Client: An exposed phenylalanine, with a tryptophan and a histidine nearby, marks this site on a CBS domain-containing protein from Oceanospirillales.

The target is: MIGRIRSNSMERAIQAIIQQPVVCVGADDSIESVQQTLDKNRLHCVPVLDAQGGCFGVISAQDLVHFHVLNKNAKAERAWEACSHKVIEVASGASVREVAELMMAHHIHHVLIMEAGDILGIVSSVDIIRHCFDCMNL

The starting minibinder, 64 residues long, is: MKERVIRKVYEVAKKHGLTVEIYERSSGALVIVAKDGEDPQLAVHVNDKSAVVFPKNPEFTVSV

Folding the sequences together gives this model.
Amino acid sequence: MIGRIRSNSMERAIQAIIQQPVVCVGADDSIESVQQTLDKNRLHCVPVLDAQGGCFGVISAQDLVHFHVLNKNAKAERAWEACSHKVIEVASGASVREVAELMMAHHIHHVLIMEAGDILGIVSSVDIIRHCFDCMNL
Amino acid sequence: MKERVIRKVYEVAKKHGLTVEIYERSSGALVIVAKDGEDPQLAVHVNDKSAVVFPKNPEFTVSV
Repeated sequence: MIGRIRSNSMERAIQAIIQQPVVCVGADDSIESVQQTLDKNRLHCVPVLDAQGGCFGVISAQDLVHFHVLNKNAKAERAWEACSHKVIEVASGASVREVAELMMAHHIHHVLIMEAGDILGIVSSVDIIRHCFDCMNL
Repeated sequence: MKERVIRKVYEVAKKHGLTVEIYERSSGALVIVAKDGEDPQLAVHVNDKSAVVFPKNPEFTVSV
């Protein structure tokens, strides 16, 4: 089928396109430390973990913009206070197509990829676009 | 343990006129206590084996 993405690319397991290693922050980390982690790793979103490794939420660059608009103290405020708690978790064996459909249905740009109760990574809509573009005959 | 801890969180929220939101995770429930539209005053991540409690102030804490 001319001009469309090959079906193999959309049926690949999402784990095949995850960037490794995953960078996370702790729920008790200061917002200042979170900002430094995002800058150092050139990231726009990170998972927030509690002390037992469970997913508490996610912090995006947009969350930090909102934090600063409210003039909050980045040294005093903690990641658990500022993170987004609505997180969509997806199994590592889910297809690229399934993840893209979830993002569109829920109007979200990131999903958390899980394997055996552990965070395997985080996937963005841009990661999906990059994967599909790389698989095209262009 | 999960149900007992969540019940205690609702009691703390009611005592302080706060609301509770619960987010299910594969790792357990994330229970958030805040005044509507404001930053969390208490967060609890709980499953059948453990609970991790993050109180903004000692008055919001929950014993597990």

Consultant: Its strands lie across target F56, W80 and H85. The structures, and every verdict on binding, are computed rather than measured. Each variant is made from the best design so far, the template, and compared with it.

Client: Binder Y23, on the first strand, rests against target H85 and K86. How does Y23S look for binding?

Consultant: Poor; predicted binding deteriorates. Serine only grazes H85, and is probably too short to cover what the ring covers.

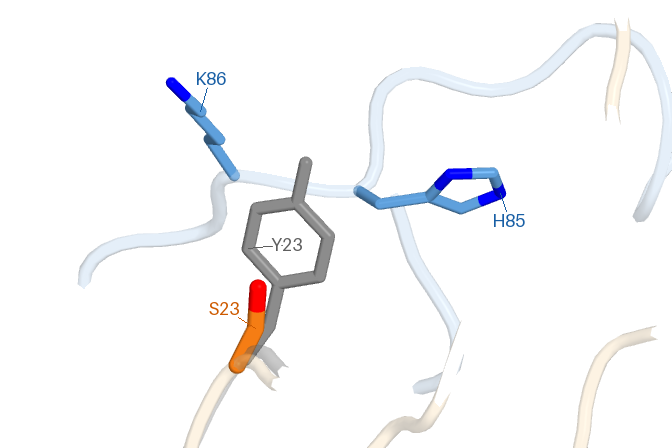
Y23S is shown near target H85 and K86, with the old side chain gray, the new one orange and target residues blue. Dashes in these pictures mark polar contacts in a single prediction; the text counts only contacts that most of the models share.

Client: Binder R25 hydrogen-bonds to the target backbone at C55, F56 and H85, and touches V87. Does R25I cost us anything?

Consultant: Yes, a great deal of predicted binding is lost. No reliable bound arrangement emerges, plausibly because isoleucine has neither arginine's reach nor its hydrogen-bond donors.

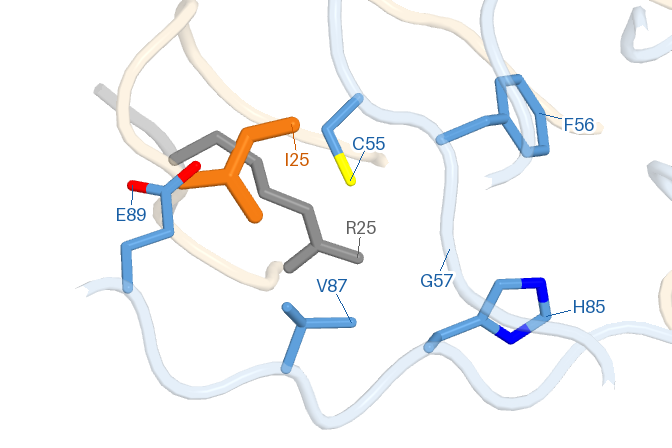
R25I is overlaid on the template's pose beside target C55, F56, H85 and V87.

Client: On the third strand, binder H45 hydrogen-bonds to target D50 and lies over G54, C55 and F56. Does H45Y bring stronger binding?

Consultant: Yes, much stronger binding is predicted, and this becomes the template. Tyrosine keeps the packing without the D50 bond, so its larger ring may simply cover the patch better. Binder P55 also meets target W80, while binder R25 loses its bond to target F56, and binder K56 its salt bridges to target E77 and E81.

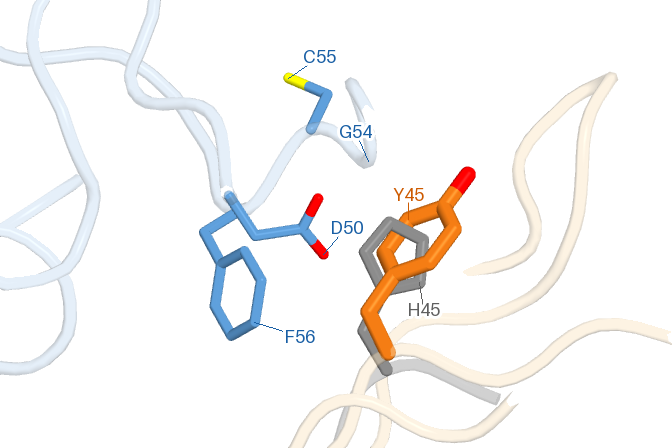
H45Y is shown with target D50, G54, C55 and F56.

Client: Binder L30, on the second strand, contacts target F56 and H85. Is L30A an upgrade or a downgrade?

Consultant: A large predicted downgrade. The binder cannot be placed with confidence, perhaps because alanine leaves a gap beside those rings.

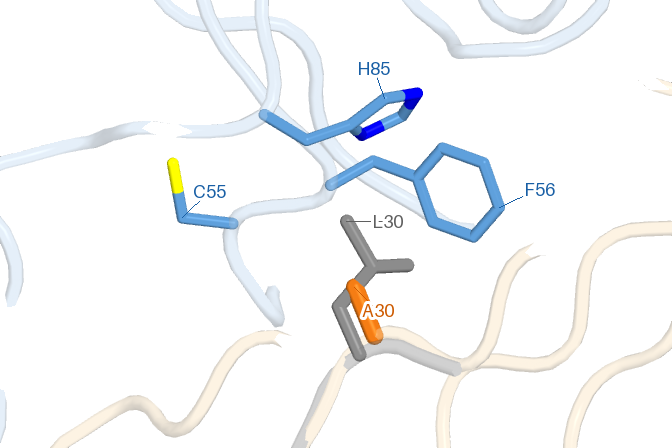
L30A is shown with target C55, F56 and H85.

Client: Binder L42, on the third strand, only brushes target W80. If the template acquires L42A, which way would binding move?

Consultant: Downward, the prediction says. Alanine still brushes W80 and binder K56 now meets it, but binder D39 loses its salt bridge to target K72, and binder V52 leaves target D50. The effect may be indirect, through how the strand sits.

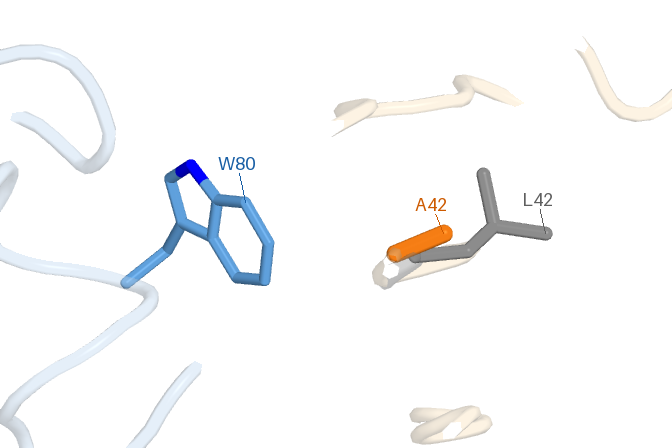
L42A is shown beside target W80.

Client: Back at binder L30, against target F56 and H85, how does L30Y look?

Consultant: Very poor; computed binding falls sharply. There is no dependable pose, and I suspect the bulky ring fits badly in leucine's space.

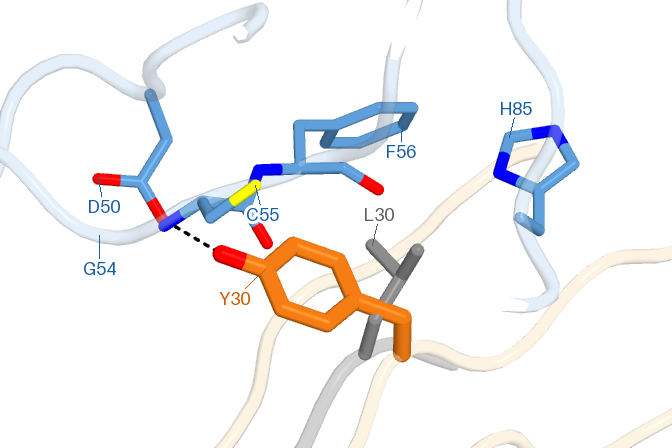
L30Y appears with target D50, G54, C55, F56 and H85.

Client: Does L30I, at that same contact, cost us anything?

Consultant: Yes, the expected loss is large. Its placement is uncertain too. Isoleucine matches leucine in size but branches nearer the backbone, which suggests that shape matters here as well as greasiness.

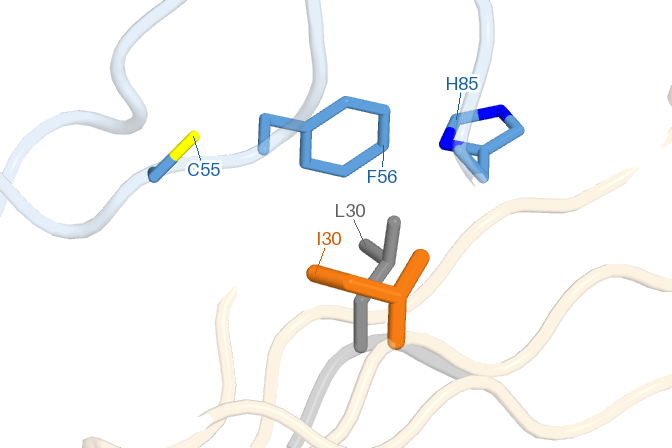
L30I appears with target C55, F56 and H85.

Client: Binder R25 now bonds to the backbone of target C55 and H85 and touches V87 and E89. Does R25L strengthen binding?

Consultant: No, modelled binding weakens greatly. Leucine hardly reaches C55 and cannot replace the hydrogen bonds, the likely cause. The second strand's contacts also shift, with binder V31 taking over from L30 and I32 against target F56 and H85.

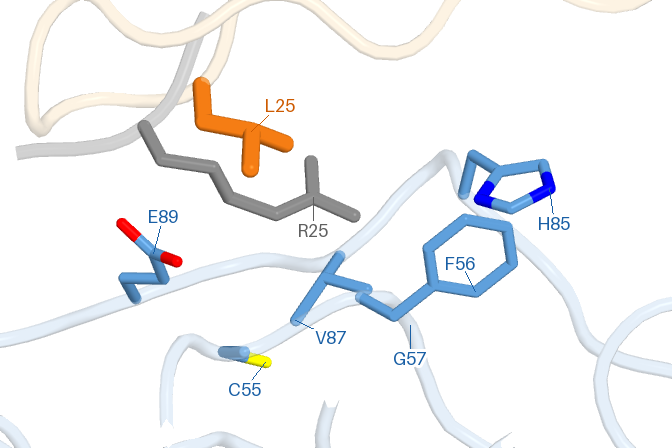
R25L is drawn with target C55, F56, H85, V87 and E89.

Client: Is Y23I, replacing the binder ring on target H85 and K86, an upgrade or a downgrade?

Consultant: A steep downgrade in the prediction. No convincing complex forms, so a nonpolar side chain alone seems no substitute for the flat ring.

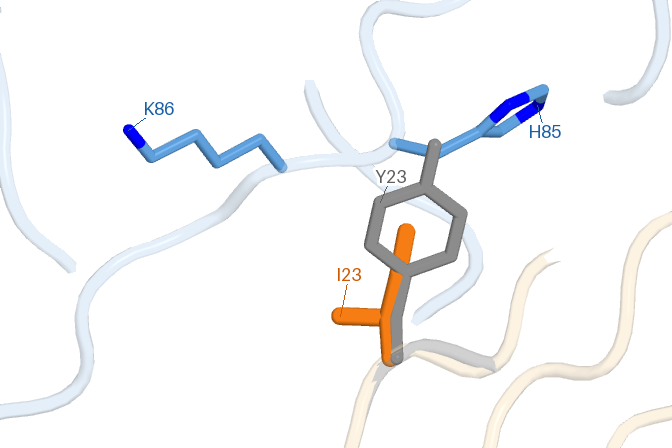
Y23I is overlaid on the template's pose beside target H85 and K86.

Client: Binder A43, on the third strand, nestles against target F56 and W80. Where would A43R move binding?

Consultant: Far downward, by the computation. The binder finds no settled position. A long, charged side chain probably has no room where a methyl group meets these rings.

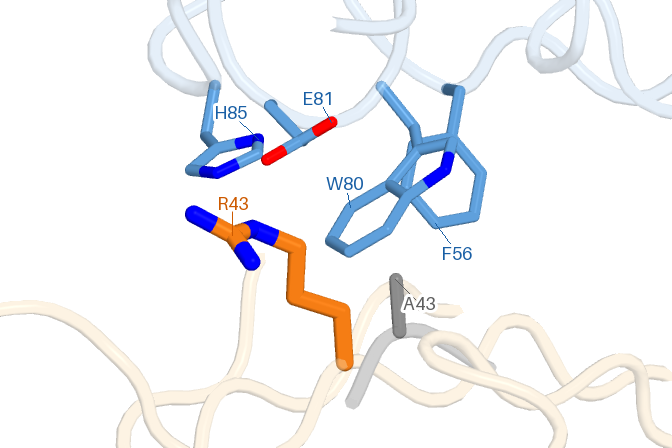
A43R is drawn with target F56, W80, E81 and H85.

Client: Binder S26, in a loop, hydrogen-bonds to target E89 through both backbone and side chain. How does S26R look?

Consultant: Unremarkable, with predicted binding about unchanged, so serine stays. Arginine keeps the backbone bond and lies along target E89, V90 and M114, which may offset the lost side-chain bond.

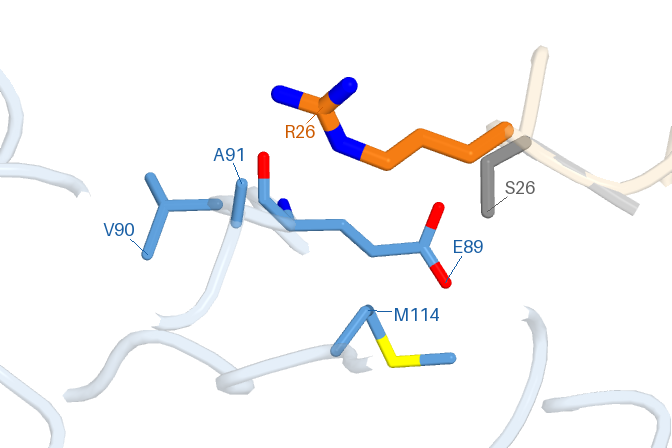
S26R is shown with target E89, V90, A91 and M114.

Client: Does Y23R cost us anything where the binder's tyrosine meets target H85 and K86?

Consultant: Yes, predicted binding drops heavily. The pose is unresolved. Losing the ring is the common thread at this position, and a positive charge near K86 may add to the harm.

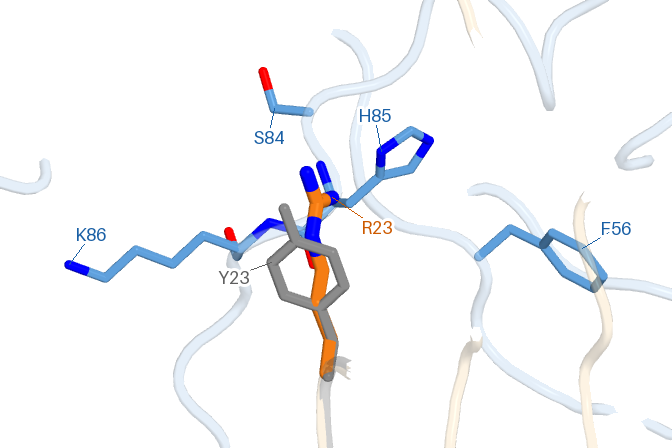
Y23R is overlaid on the template's pose near target F56, S84, H85 and K86.

Client: Binder L42 makes only that glancing contact with target W80. Does L42K bring stronger binding?

Consultant: No; computed binding roughly matches the template, which keeps leucine. Lysine skims W80 in the same way. Given the alanine result, length may count for more than charge, though the contacts don't show why.

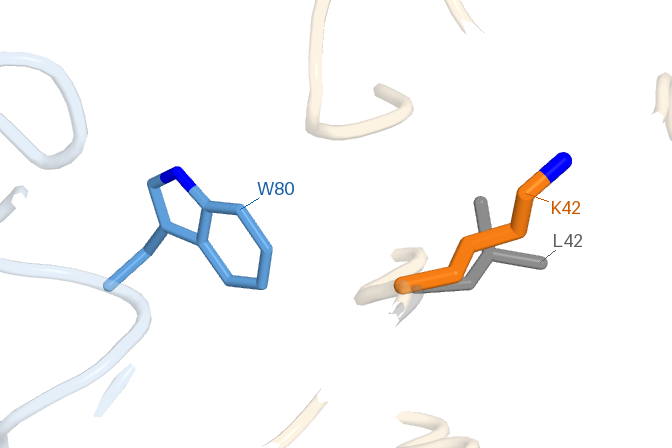
L42K is shown beside target W80.

Client: Is S26D, at the binder serine bonded to target E89, an upgrade or a downgrade?

Consultant: A severe predicted downgrade. No trustworthy pose results. Repulsion between aspartate and E89 is the likely reason, and fits the tolerance for arginine.

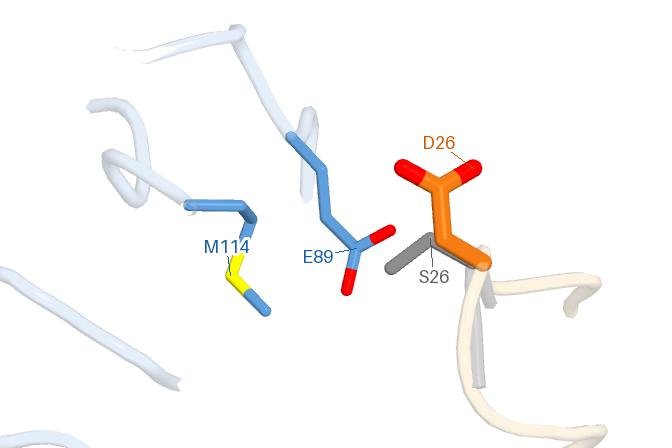
S26D is overlaid on the template's pose near target E89 and M114.

Client: Binder P40, on the third strand, sits against target W80, E81 and H85. With P40A, which direction would binding take?

Consultant: Upward, as modelled, and the substitution joins H45Y in the template. Alanine keeps only the W80 contact, but binder R25 regains its bond to target F56, and binder K56 its salt bridge to target E77. Binder V33 now meets target H85, while binder L30 and I32 lose their packing. Removing proline's backbone constraint may let the sheet settle differently.

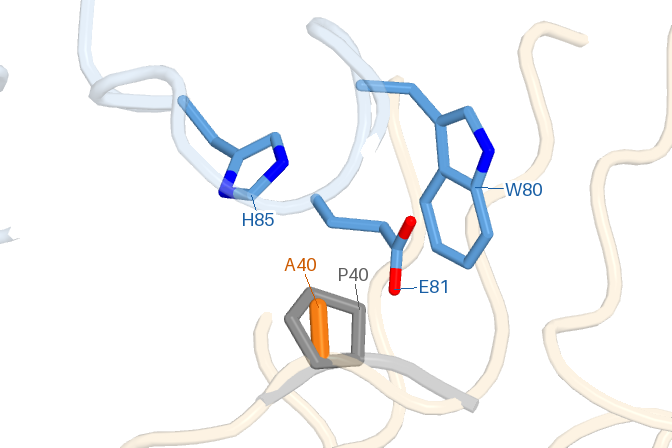
P40A appears with target W80, E81 and H85.

Client: Binder F54, on the fourth strand, touches target A27, D28, F56 and W80. How does F54K look?

Consultant: Unremarkable; expected binding holds about level, and phenylalanine stays. Lysine gives up A27, keeps the other contacts and forms a salt bridge with D28, apparently an even trade.

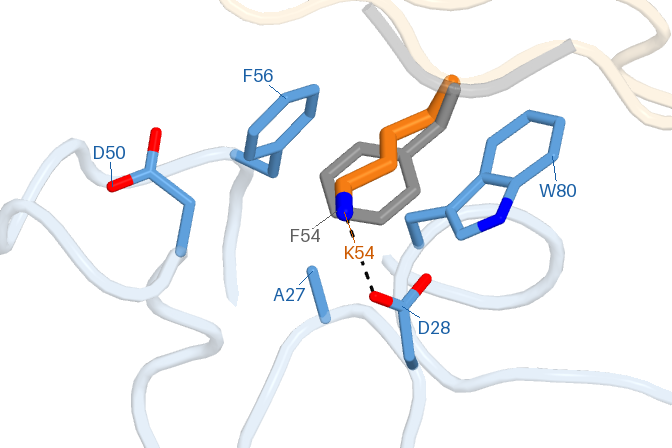
F54K appears with target A27, D28, D50, F56 and W80.

Client: Binder Y45 covers target G54, C55 and F56. Does Y45D cost us anything?

Consultant: Yes, predicted binding suffers badly. Aspartate leaves that patch and sits against target D50, so lost ring packing and charge repulsion probably both contribute. Binder L30 and I32 return to the interface in place of V33.

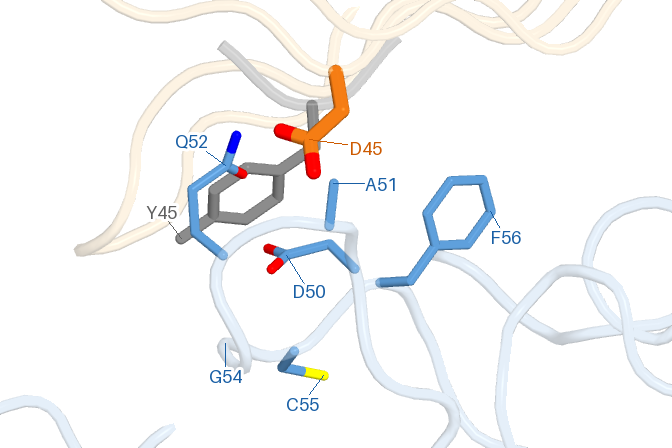
Y45D is drawn with target D50, G54, C55 and F56.

Client: Binder V44, on the third strand, scarcely reaches target F56. Does V44I strengthen binding?

Consultant: No; it is predicted to bind about like the template, so valine stays. Isoleucine makes the same faint contact, and its extra carbon seems to add nothing.

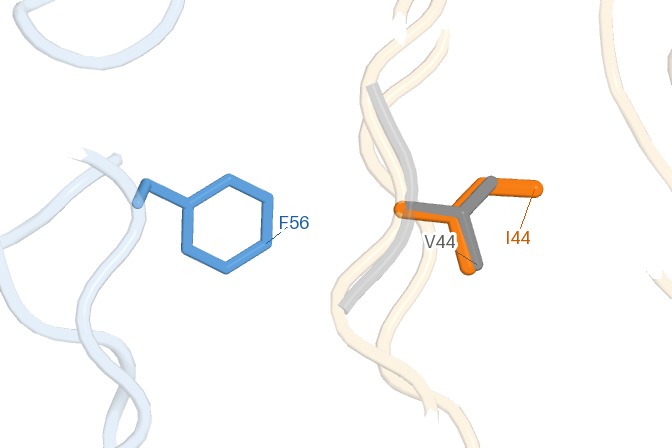
V44I is drawn beside target F56.

Client: Which design comes out best overall?

Consultant: The one carrying H45Y and P40A. It is predicted to bind far better than the start, with a confidently modelled interface.

Its sequence is: MKERVIRKVYEVAKKHGLTVEIYERSSGALVIVAKDGEDAQLAVYVNDKSAVVFPKNPEFTVSV

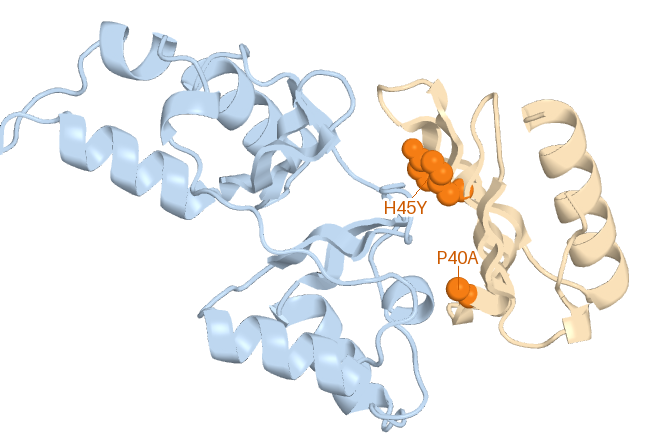
The whole final complex is shown with the target pale blue, the binder pale orange and the H45Y and P40A side chains as orange spheres.

Client: So what does this target want from a binder?

Consultant: The predictions favor a sheet fitted closely over target F56, W80 and H85. On the binder, that means tyrosine at 45 over target G54, C55 and F56, tyrosine at 23 against H85 and K86, and arginine at 25 bonding to the target backbone. They favor alanine over proline at 40, a small residue at 43, and a hydrogen-bonding partner for target E89 at 26. Binder D39 and K56 supply salt bridges, though no variant isolates their worth.

Lysine is tolerated at binder positions 42 and 54, as is arginine at 26. Leucine is the safest choice at 30, although its replacements all precede P40A, which takes it out of the modelled interface. The predictions argue against acidic side chains facing target D50 or E89, a long charged residue at binder position 43, trimming 42 to alanine, and giving up the ring at 23 or the arginine at 25.